Mutations in a nanobody designed against a DUF4258 domain-containing protein

The target was a DUF4258 domain-containing protein from Thermodesulfobacteriota.

Target sequence: MIEEIRKKVKTGDYRLTLHAFERCVERDISPDELKEVIISGEIIESYPEDKYGPSCLIWGMTERGRILHVQCSLNPIWIITAYDPTLNPEEWDADFKRRQ

Starting nanobody, numbered sequentially along the chain: QVKLEESGGGLVQAGGSLRLSCAASGSVSYINTMGWFRQAPGKEREFVADIGYAFDKPYYADSVKGRFTIYRDNYKNTVYLQMNSLKPEDTAVYYCNAVLEYSRKDYWGQGTQVTVSS

Structure prediction before any mutation:
């Protein structure tokens, strides 16, 4: 699953929802950071019955060491949202991969 | 950390209309979905409608399709439920609901009463 996502992201075969674009601007998350996280990261949650169709949550680290969560749909790939989970640390475990 | 404040409930005759409003405050930039549930006396809380922020796409319970419309105001973090062709069976307390991106907890308003008389 993650390998197919990585292939499509590497070839530009994905889109951002308007919501995701606006949130990335607000949160100072660049397109490069999104790609870094998806390519090097790991799926930490899956949502097979999400209202956006099947989607997942990807944890990863940018080249500068920033932790991000990226939610994306599957086939087609839409970036639904992205955020820095360290800004809400009470919701996550110490490595920001599991919910508390 | 979202507070939800409903308004717009009241008494209306069958066939009439009401518009419910729900204003969100707090961590509003993280809201993923807002919507409405309702609970009639002696019944379980049931889904009415919601709108997902990613695609601005509404979803409706079968019992309200074609009669109710959910939409949101981009400027005020407010969701609306336009309720037309109201029936006595629509009588309930209507609760606003929000879901945040980083949390799987639902956030709820206090509820607003809608009473449809025949």
């Amino acid at each position: 699953m993650i390998e197919e996502i990585r292939k499509k992201v590497k070839t530009g075969d994905y889109r951002l929802t308007l919501h995701a674009f606006e949130r990335c601007v607000e949160r100072d998350i660049s397109p490069d950071e999104l790609k870094e996280v998806i390519i090097s990261g790991e799926i930490i949650e899956s949502y097979p019955e999400d209202k956006y169709g099947p989607s997942c949550l990807i944890w990863g680290m940018t080249e500068r060491g920033r932790i991000l969560h990226v939610q994306c749909s599957l086939n087609p790939i839409w970036i639904i949202t992205a955020y820095d989970p360290t800004l809400n640390p009470e919701e996550w475990d110490a490595d920001f991969k599991r919910r508390q | 950390q979202v507070k939800l404040e409903e308004s717009g409930g009241g008494l209306v005759q069958a066939g009439g209309s009401l518009r419910l409003s729900c204003a969100a405050s707090g961590s509003v930039s993280y809201i993923n979905t807002m919507g409405w549930f309702r609970q009639a006396p002696g019944k379980e809380r049931e889904f009415v409608a919601d709108i997902g922020y990613a695609f601005d796409k509404p979803y409706y319970a079968d019992s309200v399709k074609g009669r109710f419309t959910i939409y949101r105001d981009n400027y005020k973090n407010t969701v609306y439920l336009q309720m037309n062709s109201l029936k006595p069976e629509d009588t309930a307390v209507y609760y606003c609901n929000a879901v945040l991106e980083y949390s799987r907890k639902d956030y709820w308003g206090q509820g607003t009463q809608v009473t449809v008389s025949s």

All structures and binding outcomes described here were computed, and none rests on an experimental measurement.

Design 1. The mutations Y30→H/Y102→I replaced two binder tyrosines. In CDR1, Y30 had rested against target R27. In CDR3, Y102 had touched target Y83, N88 and E91, hydrogen-bonding to N88 and, through the backbone, to R99. Predicted affinity fell sharply. The complex could not be modelled reliably; lost aromatic surface at either position may have been responsible.

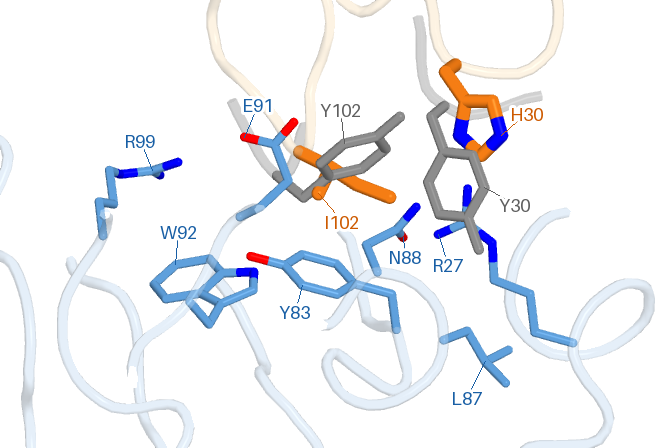
Y30→H/Y102→I near target R27, Y83, N88 and E91, with old side chains in gray, new ones in orange and target residues in blue. Dashes in these pictures mark polar contacts in a single prediction; a bond that most other predictions lack is treated as absent in the text.

Design 2. A54→D/S103→A altered a CDR2 alanine lying against target Y52 and a CDR3 serine that grazed target E91 and R99. This binder was predicted to stick less well than the incumbent, still the starting nanobody. Its placement was uncertain. Burying a carboxylate beside an aromatic ring could have been costly, but neither mutation was tested alone.

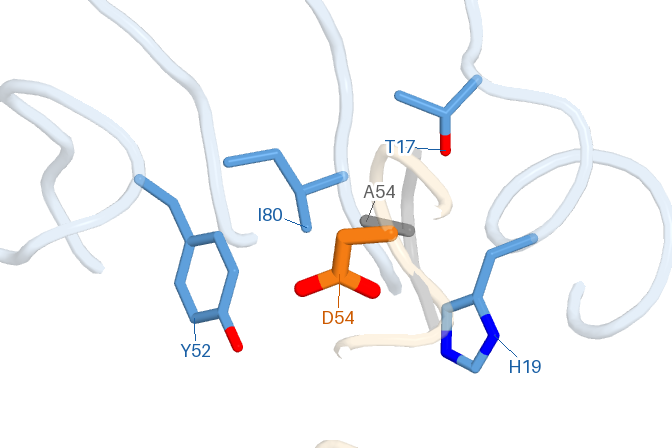
A54→D beside target T17, H19, Y52 and I80.

Design 3. R104→I removed a CDR3 arginine that lay against target Y47 and R99 and hydrogen-bonded to Y47, despite sharing R99's charge. The mutation was expected to make binding much weaker. No dependable binding mode emerged, suggesting that arginine's reach and polar tip outweighed any repulsion.

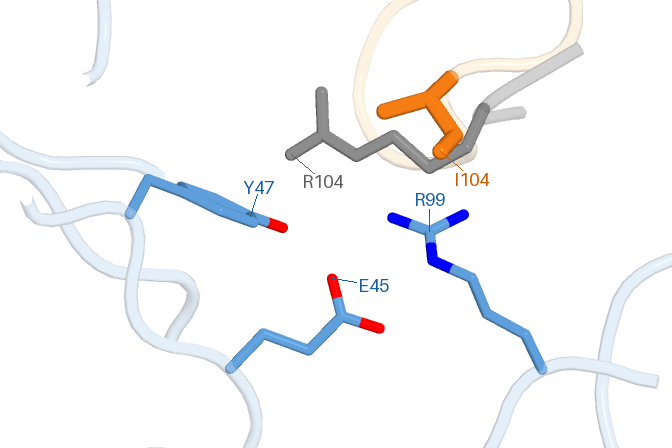
R104→I, overlaid on the earlier pose, with target E45, Y47 and R99.

Design 4. F55→I/Y59→F changed two CDR2 aromatics. F55 had contacted target T17, Y52 and W78, while Y59 had lain along target K51 and hydrogen-bonded to its backbone. The computed result was a loss of binding. The interface was poorly defined, and the missing ring at 55 could not be separated from the missing hydroxyl at 59 as the cause.

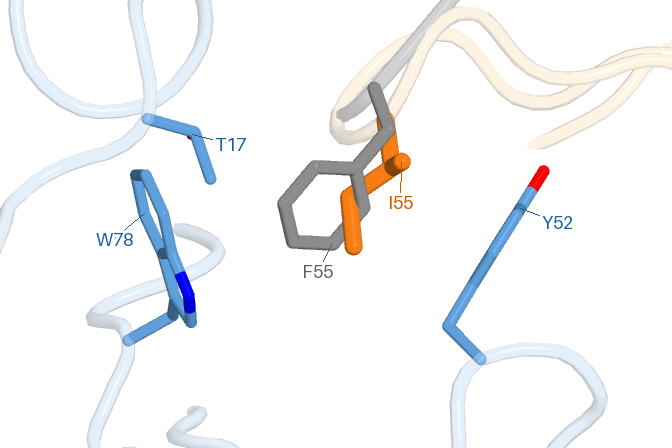
F55→I with target T17, Y52 and W78.

Design 5. G52→Y/F55→R added a side chain at a CDR2 glycine that scarcely reached target Y52, and replaced the ring touching target T17, Y52 and W78. Predicted affinity rose greatly, and this design became the incumbent. Binder Y52, T33 and D50 all now pressed against target Y52, with D50 also hydrogen-bonding to it. Binder R55 retained only target W78. Binder N32 and A54 lost contact with target Y52, and binder Y53 with target H19. Closer enclosure of the target tyrosine plausibly explained the gain, although the mutations were not separated.

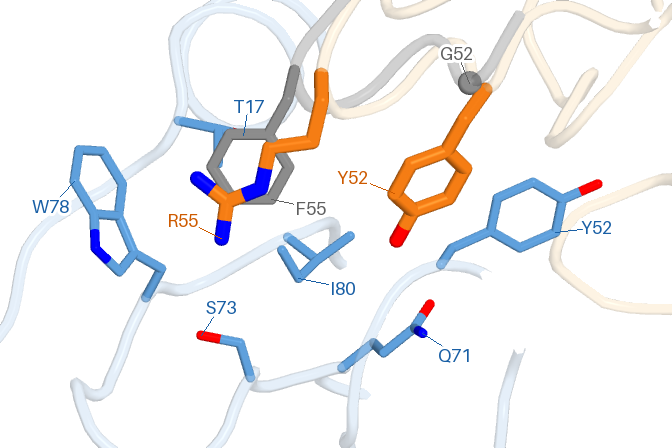
G52→Y/F55→R among target T17, Y52, W78 and I80.

Design 6. D50→L/Y102→F removed polar groups from two binder residues. D50 had formed a salt bridge with target K51 and both touched and hydrogen-bonded to target Y52; Y102 had contacted target Y83, N88, E91 and R99. The variant was predicted to adhere far worse than the incumbent. It could not be positioned with confidence. Leucine cannot reproduce the aspartate's polar bonds and phenylalanine lacks a hydroxyl, so either mutation could have contributed.

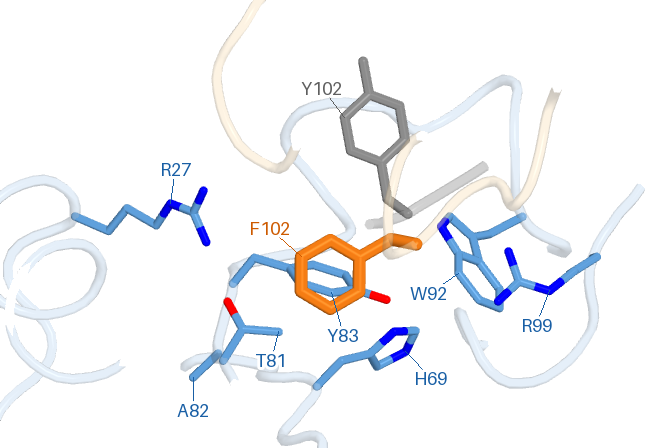
Y102→F, overlaid on the earlier pose, near target R27, Y83, W92 and R99.

Design 7. S29→R lengthened a CDR1 residue that had made a backbone hydrogen bond with target R27. Binding was expected to become much weaker. Binder R29 kept that bond and added a salt bridge to target E26, so the contacts did not explain the loss.

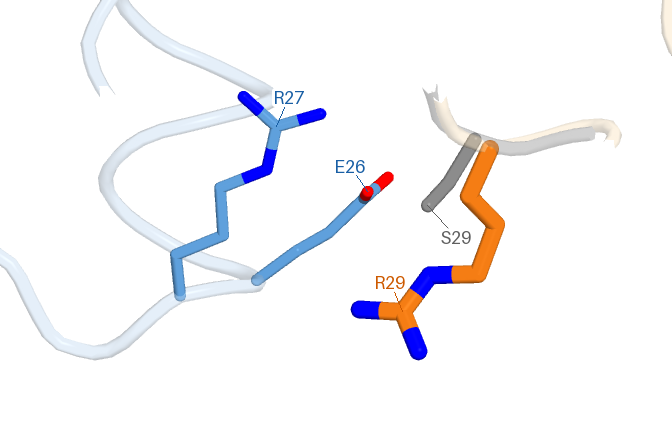
S29→R beside target E26 and R27.

Design 8. A54→S added a hydroxyl to the binder alanine, which in the incumbent sat against target I80. The modelled consequence was a large loss of binding. No trustworthy complex was obtained. As with the aspartate in design 2, a polar group may have been poorly accommodated on this hydrophobic surface.

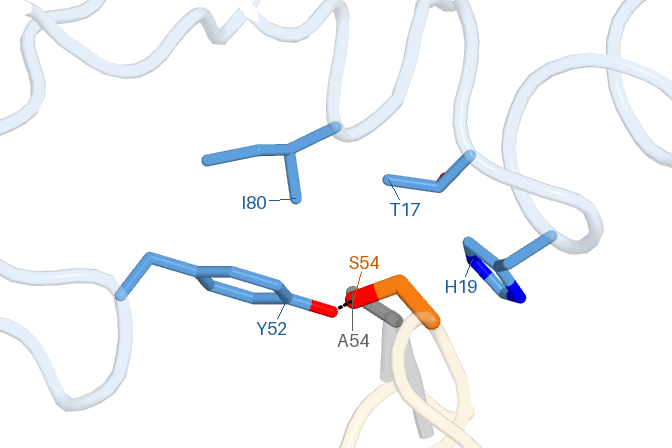
A54→S near target T17, H19, Y52 and I80.

Design 9. S103→W put a bulky ring in place of the binder serine that brushed target E91 and R99. Computed affinity dropped steeply. The binding geometry was unresolved; despite the serine's sparse contacts, there may have been too little room for tryptophan.

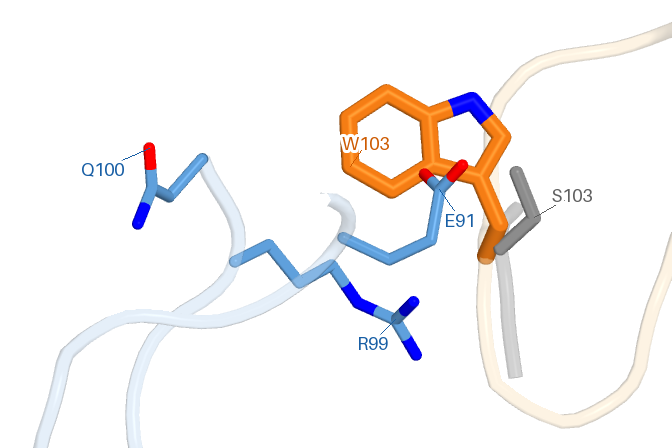
S103→W with target E91, R99 and Q100.

Design 10. Y59→D replaced a binder ring that by then lay against target Y52. The mutant was predicted to hold the target less well than the incumbent. Binder D59 met target K51 and formed a salt bridge, but binder D50 no longer packed against target Y52, nor binder R55 against target W78. The new ion pair apparently failed to compensate for the lost packing.

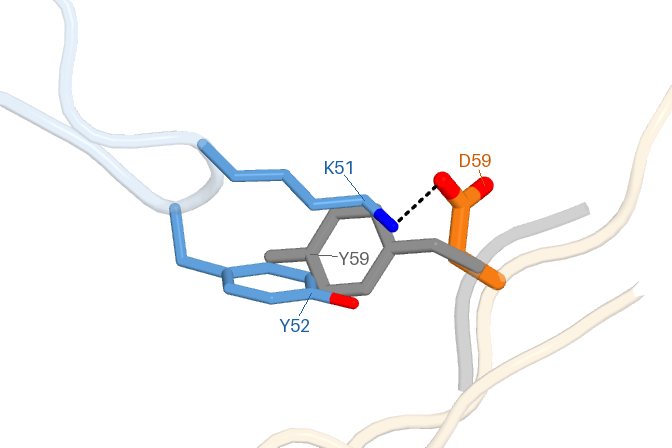
Y59→D beside target K51 and Y52.

Design 11. Y59→I/R104→Y exchanged the binder tyrosine touching target Y52 and the binder arginine lying against target Y47 and R99. The pair was expected to weaken binding greatly. The model gave no reliable interface. The result agreed with earlier losses at both positions but could not be assigned to either.

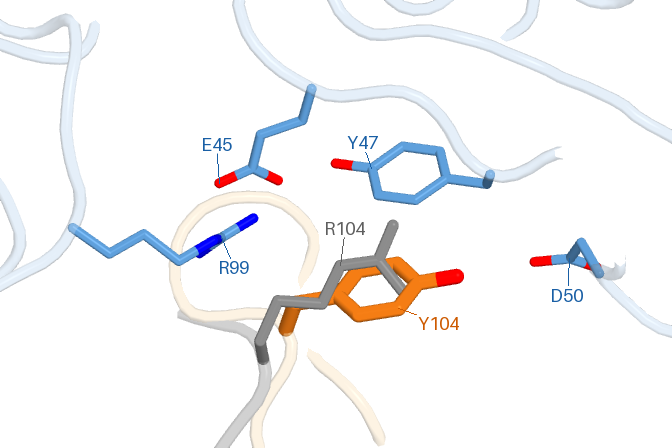
R104→Y among target E45, Y47, D50 and R99.

Design 12. Y30→H/Y107→D altered a CDR1 ring resting on target R27 and Y83, and a CDR3 tyrosine with no persistent target contact. The predicted result was a severe loss of binding. The nanobody's position was indeterminate. Histidine may have covered the site less well, as in design 1, though an indirect effect of Y107→D on the loop remained possible.

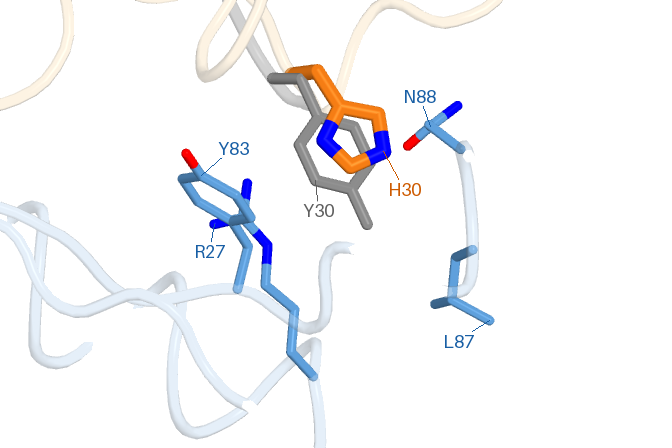
Y30→H, overlaid on the earlier pose, near target R27, Y83, L87 and N88.

Design 13. S103→E/R104→S changed neighboring binder residues, the serine skimming target E91 and R99 and the arginine contacting target Y47 and R99. Modelled affinity decreased markedly. No credible arrangement was found. Shortening residue 104 probably sacrificed packing, and a glutamate at 103 may also have been repelled by target E91.

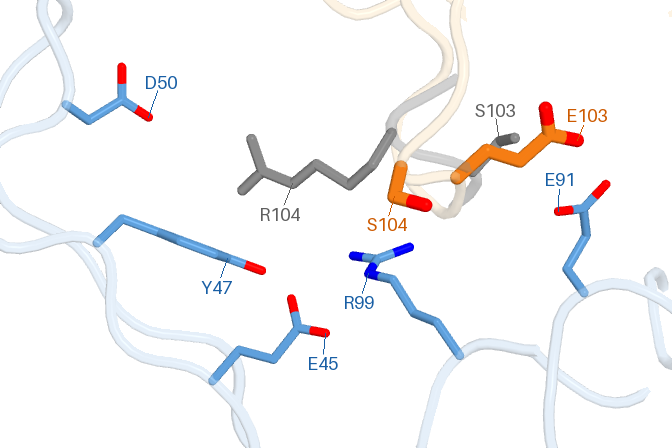
S103→E/R104→S, overlaid on the earlier pose, with target Y47, D50, E91 and R99.

Design 14. N32→I replaced a CDR1 asparagine that had lacked a stable target contact since design 5. This binder was predicted to stick better than the incumbent and succeeded it. Binder I32 settled against target H19, while binder R55 lost contact with target W78. A branched hydrophobic side chain probably made better use of the histidine's surface than the unpaired amide had.

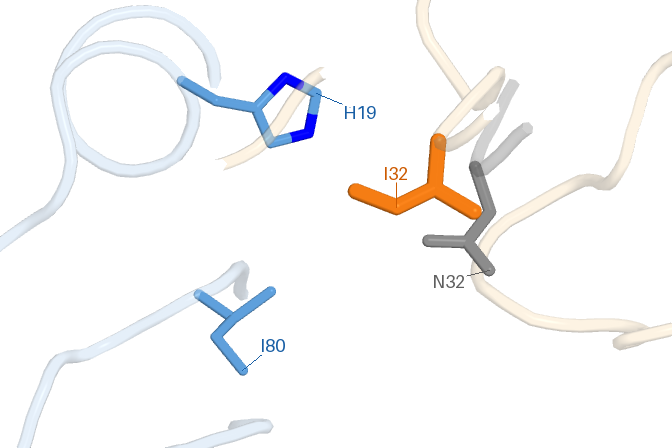
N32→I beside target H19 and I80.

Design 15. Y102→W/R104→K made two conservative changes in CDR3. Y102 had contacted target Y83, N88, E91 and R99; R104 had touched target Y47 and R99 and, in this incumbent, formed a salt bridge with target D50. Binding was expected to be weaker. Binder W102 preserved the packing and backbone bond but lost the hydrogen bond to target N88, while binder K104 retained only its like-charged neighbor, target R99. Binder R55 regained target W78, but binder T33 left target Y52 and binder K105 lost a salt bridge to target E91. Similar size or charge seemed insufficient to preserve the polar network.

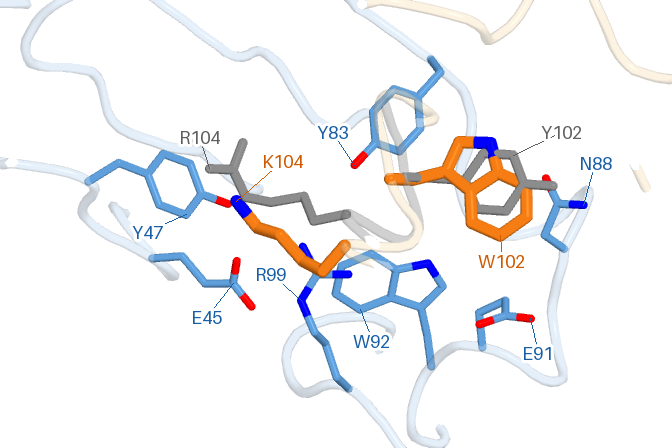
Y102→W/R104→K among target Y47, Y83, N88, E91 and R99.

Design 16. Y52→M substituted a flexible chain for the binder ring lying against target Y52. The computed result was a large loss of binding. Binder M52 still reached that tyrosine, and binder A54, R55 and Y59 gained contacts with target H19, Y52 and K51, respectively. However, binder T33 and D50 stopped packing on target Y52, and binder R104 lost its salt bridge to target D50. The binder's ring thus appeared to organize the surrounding interface, supporting a role for G52→Y in design 5.

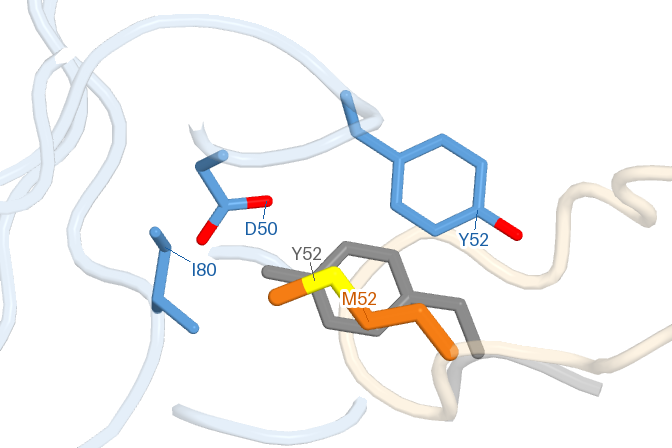
Y52→M with target D50, Y52 and I80.

Design 17. S29→R/R55→F changed the binder serine with a backbone bond to target R27 and restored phenylalanine where the binder arginine only grazed target Y52. Predicted affinity increased, making this the incumbent. Binder F55 lay against target T17 and W78. Binder R29 formed backbone hydrogen bonds with target R23 and R27 and a salt bridge with E26, although it approached the like charge of R23. Because S29→R alone had been strongly unfavorable in design 7, the restored ring was the likelier source of the gain, but the incumbent had also changed since then and R55→F was not tested alone.

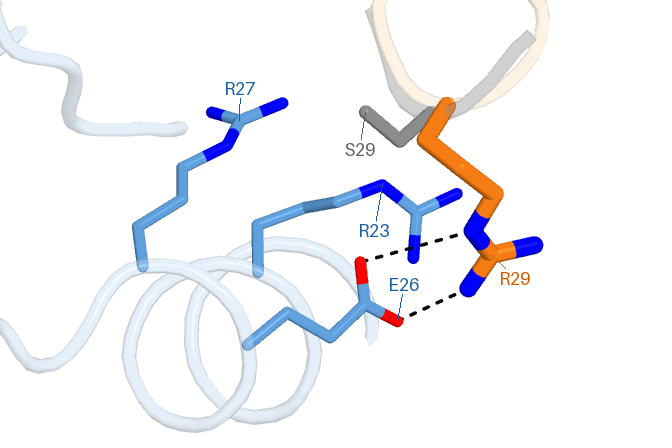
S29→R near target R23, E26 and R27.

Design 17 was the best overall, with a confidently modelled interface and far better predicted binding than the starting nanobody. Its net mutations were S29→R/N32→I/G52→Y.

Final sequence: QVKLEESGGGLVQAGGSLRLSCAASGSVRYIITMGWFRQAPGKEREFVADIYYAFDKPYYADSVKGRFTIYRDNYKNTVYLQMNSLKPEDTAVYYCNAVLEYSRKDYWGQGTQVTVSS

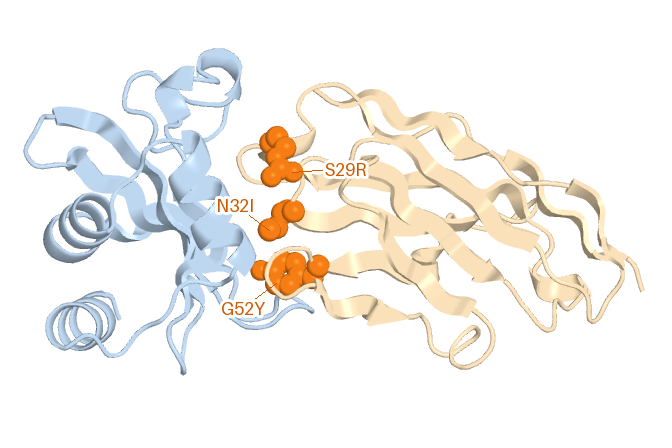
The final complex, with the target in pale blue, the binder in pale orange and side chains differing from the start as orange spheres.

The predictions favored enclosing target Y52 with tyrosines at binder positions 52 and 59, supported by binder T33 and D50, the latter also pairing with target K51. Nearby, they favored isoleucine at 32 against target H19, a small nonpolar residue at 54 and probably phenylalanine at 55 against target T17 and W78.

In CDR3, they favored arginine at 104, spanning target Y47, D50 and R99, and a small residue at 103. Binder Y102, against target Y83, N88 and E91, and binder Y30, against target R27, also appeared worth retaining, though both were mutated only in pairs. Binder E101, which bonded to target H19, R27 and T81, and binder K105, paired with target E91, contributed to the modelled interface but were never varied.

The predictions disfavored polarity at binder position 54, bulk at 103, replacement of R104 and loss of the ring at 52 or 59. A new salt bridge was not sufficient for better predicted binding at either 29 or 59, and the value of binder R29 remained uncertain.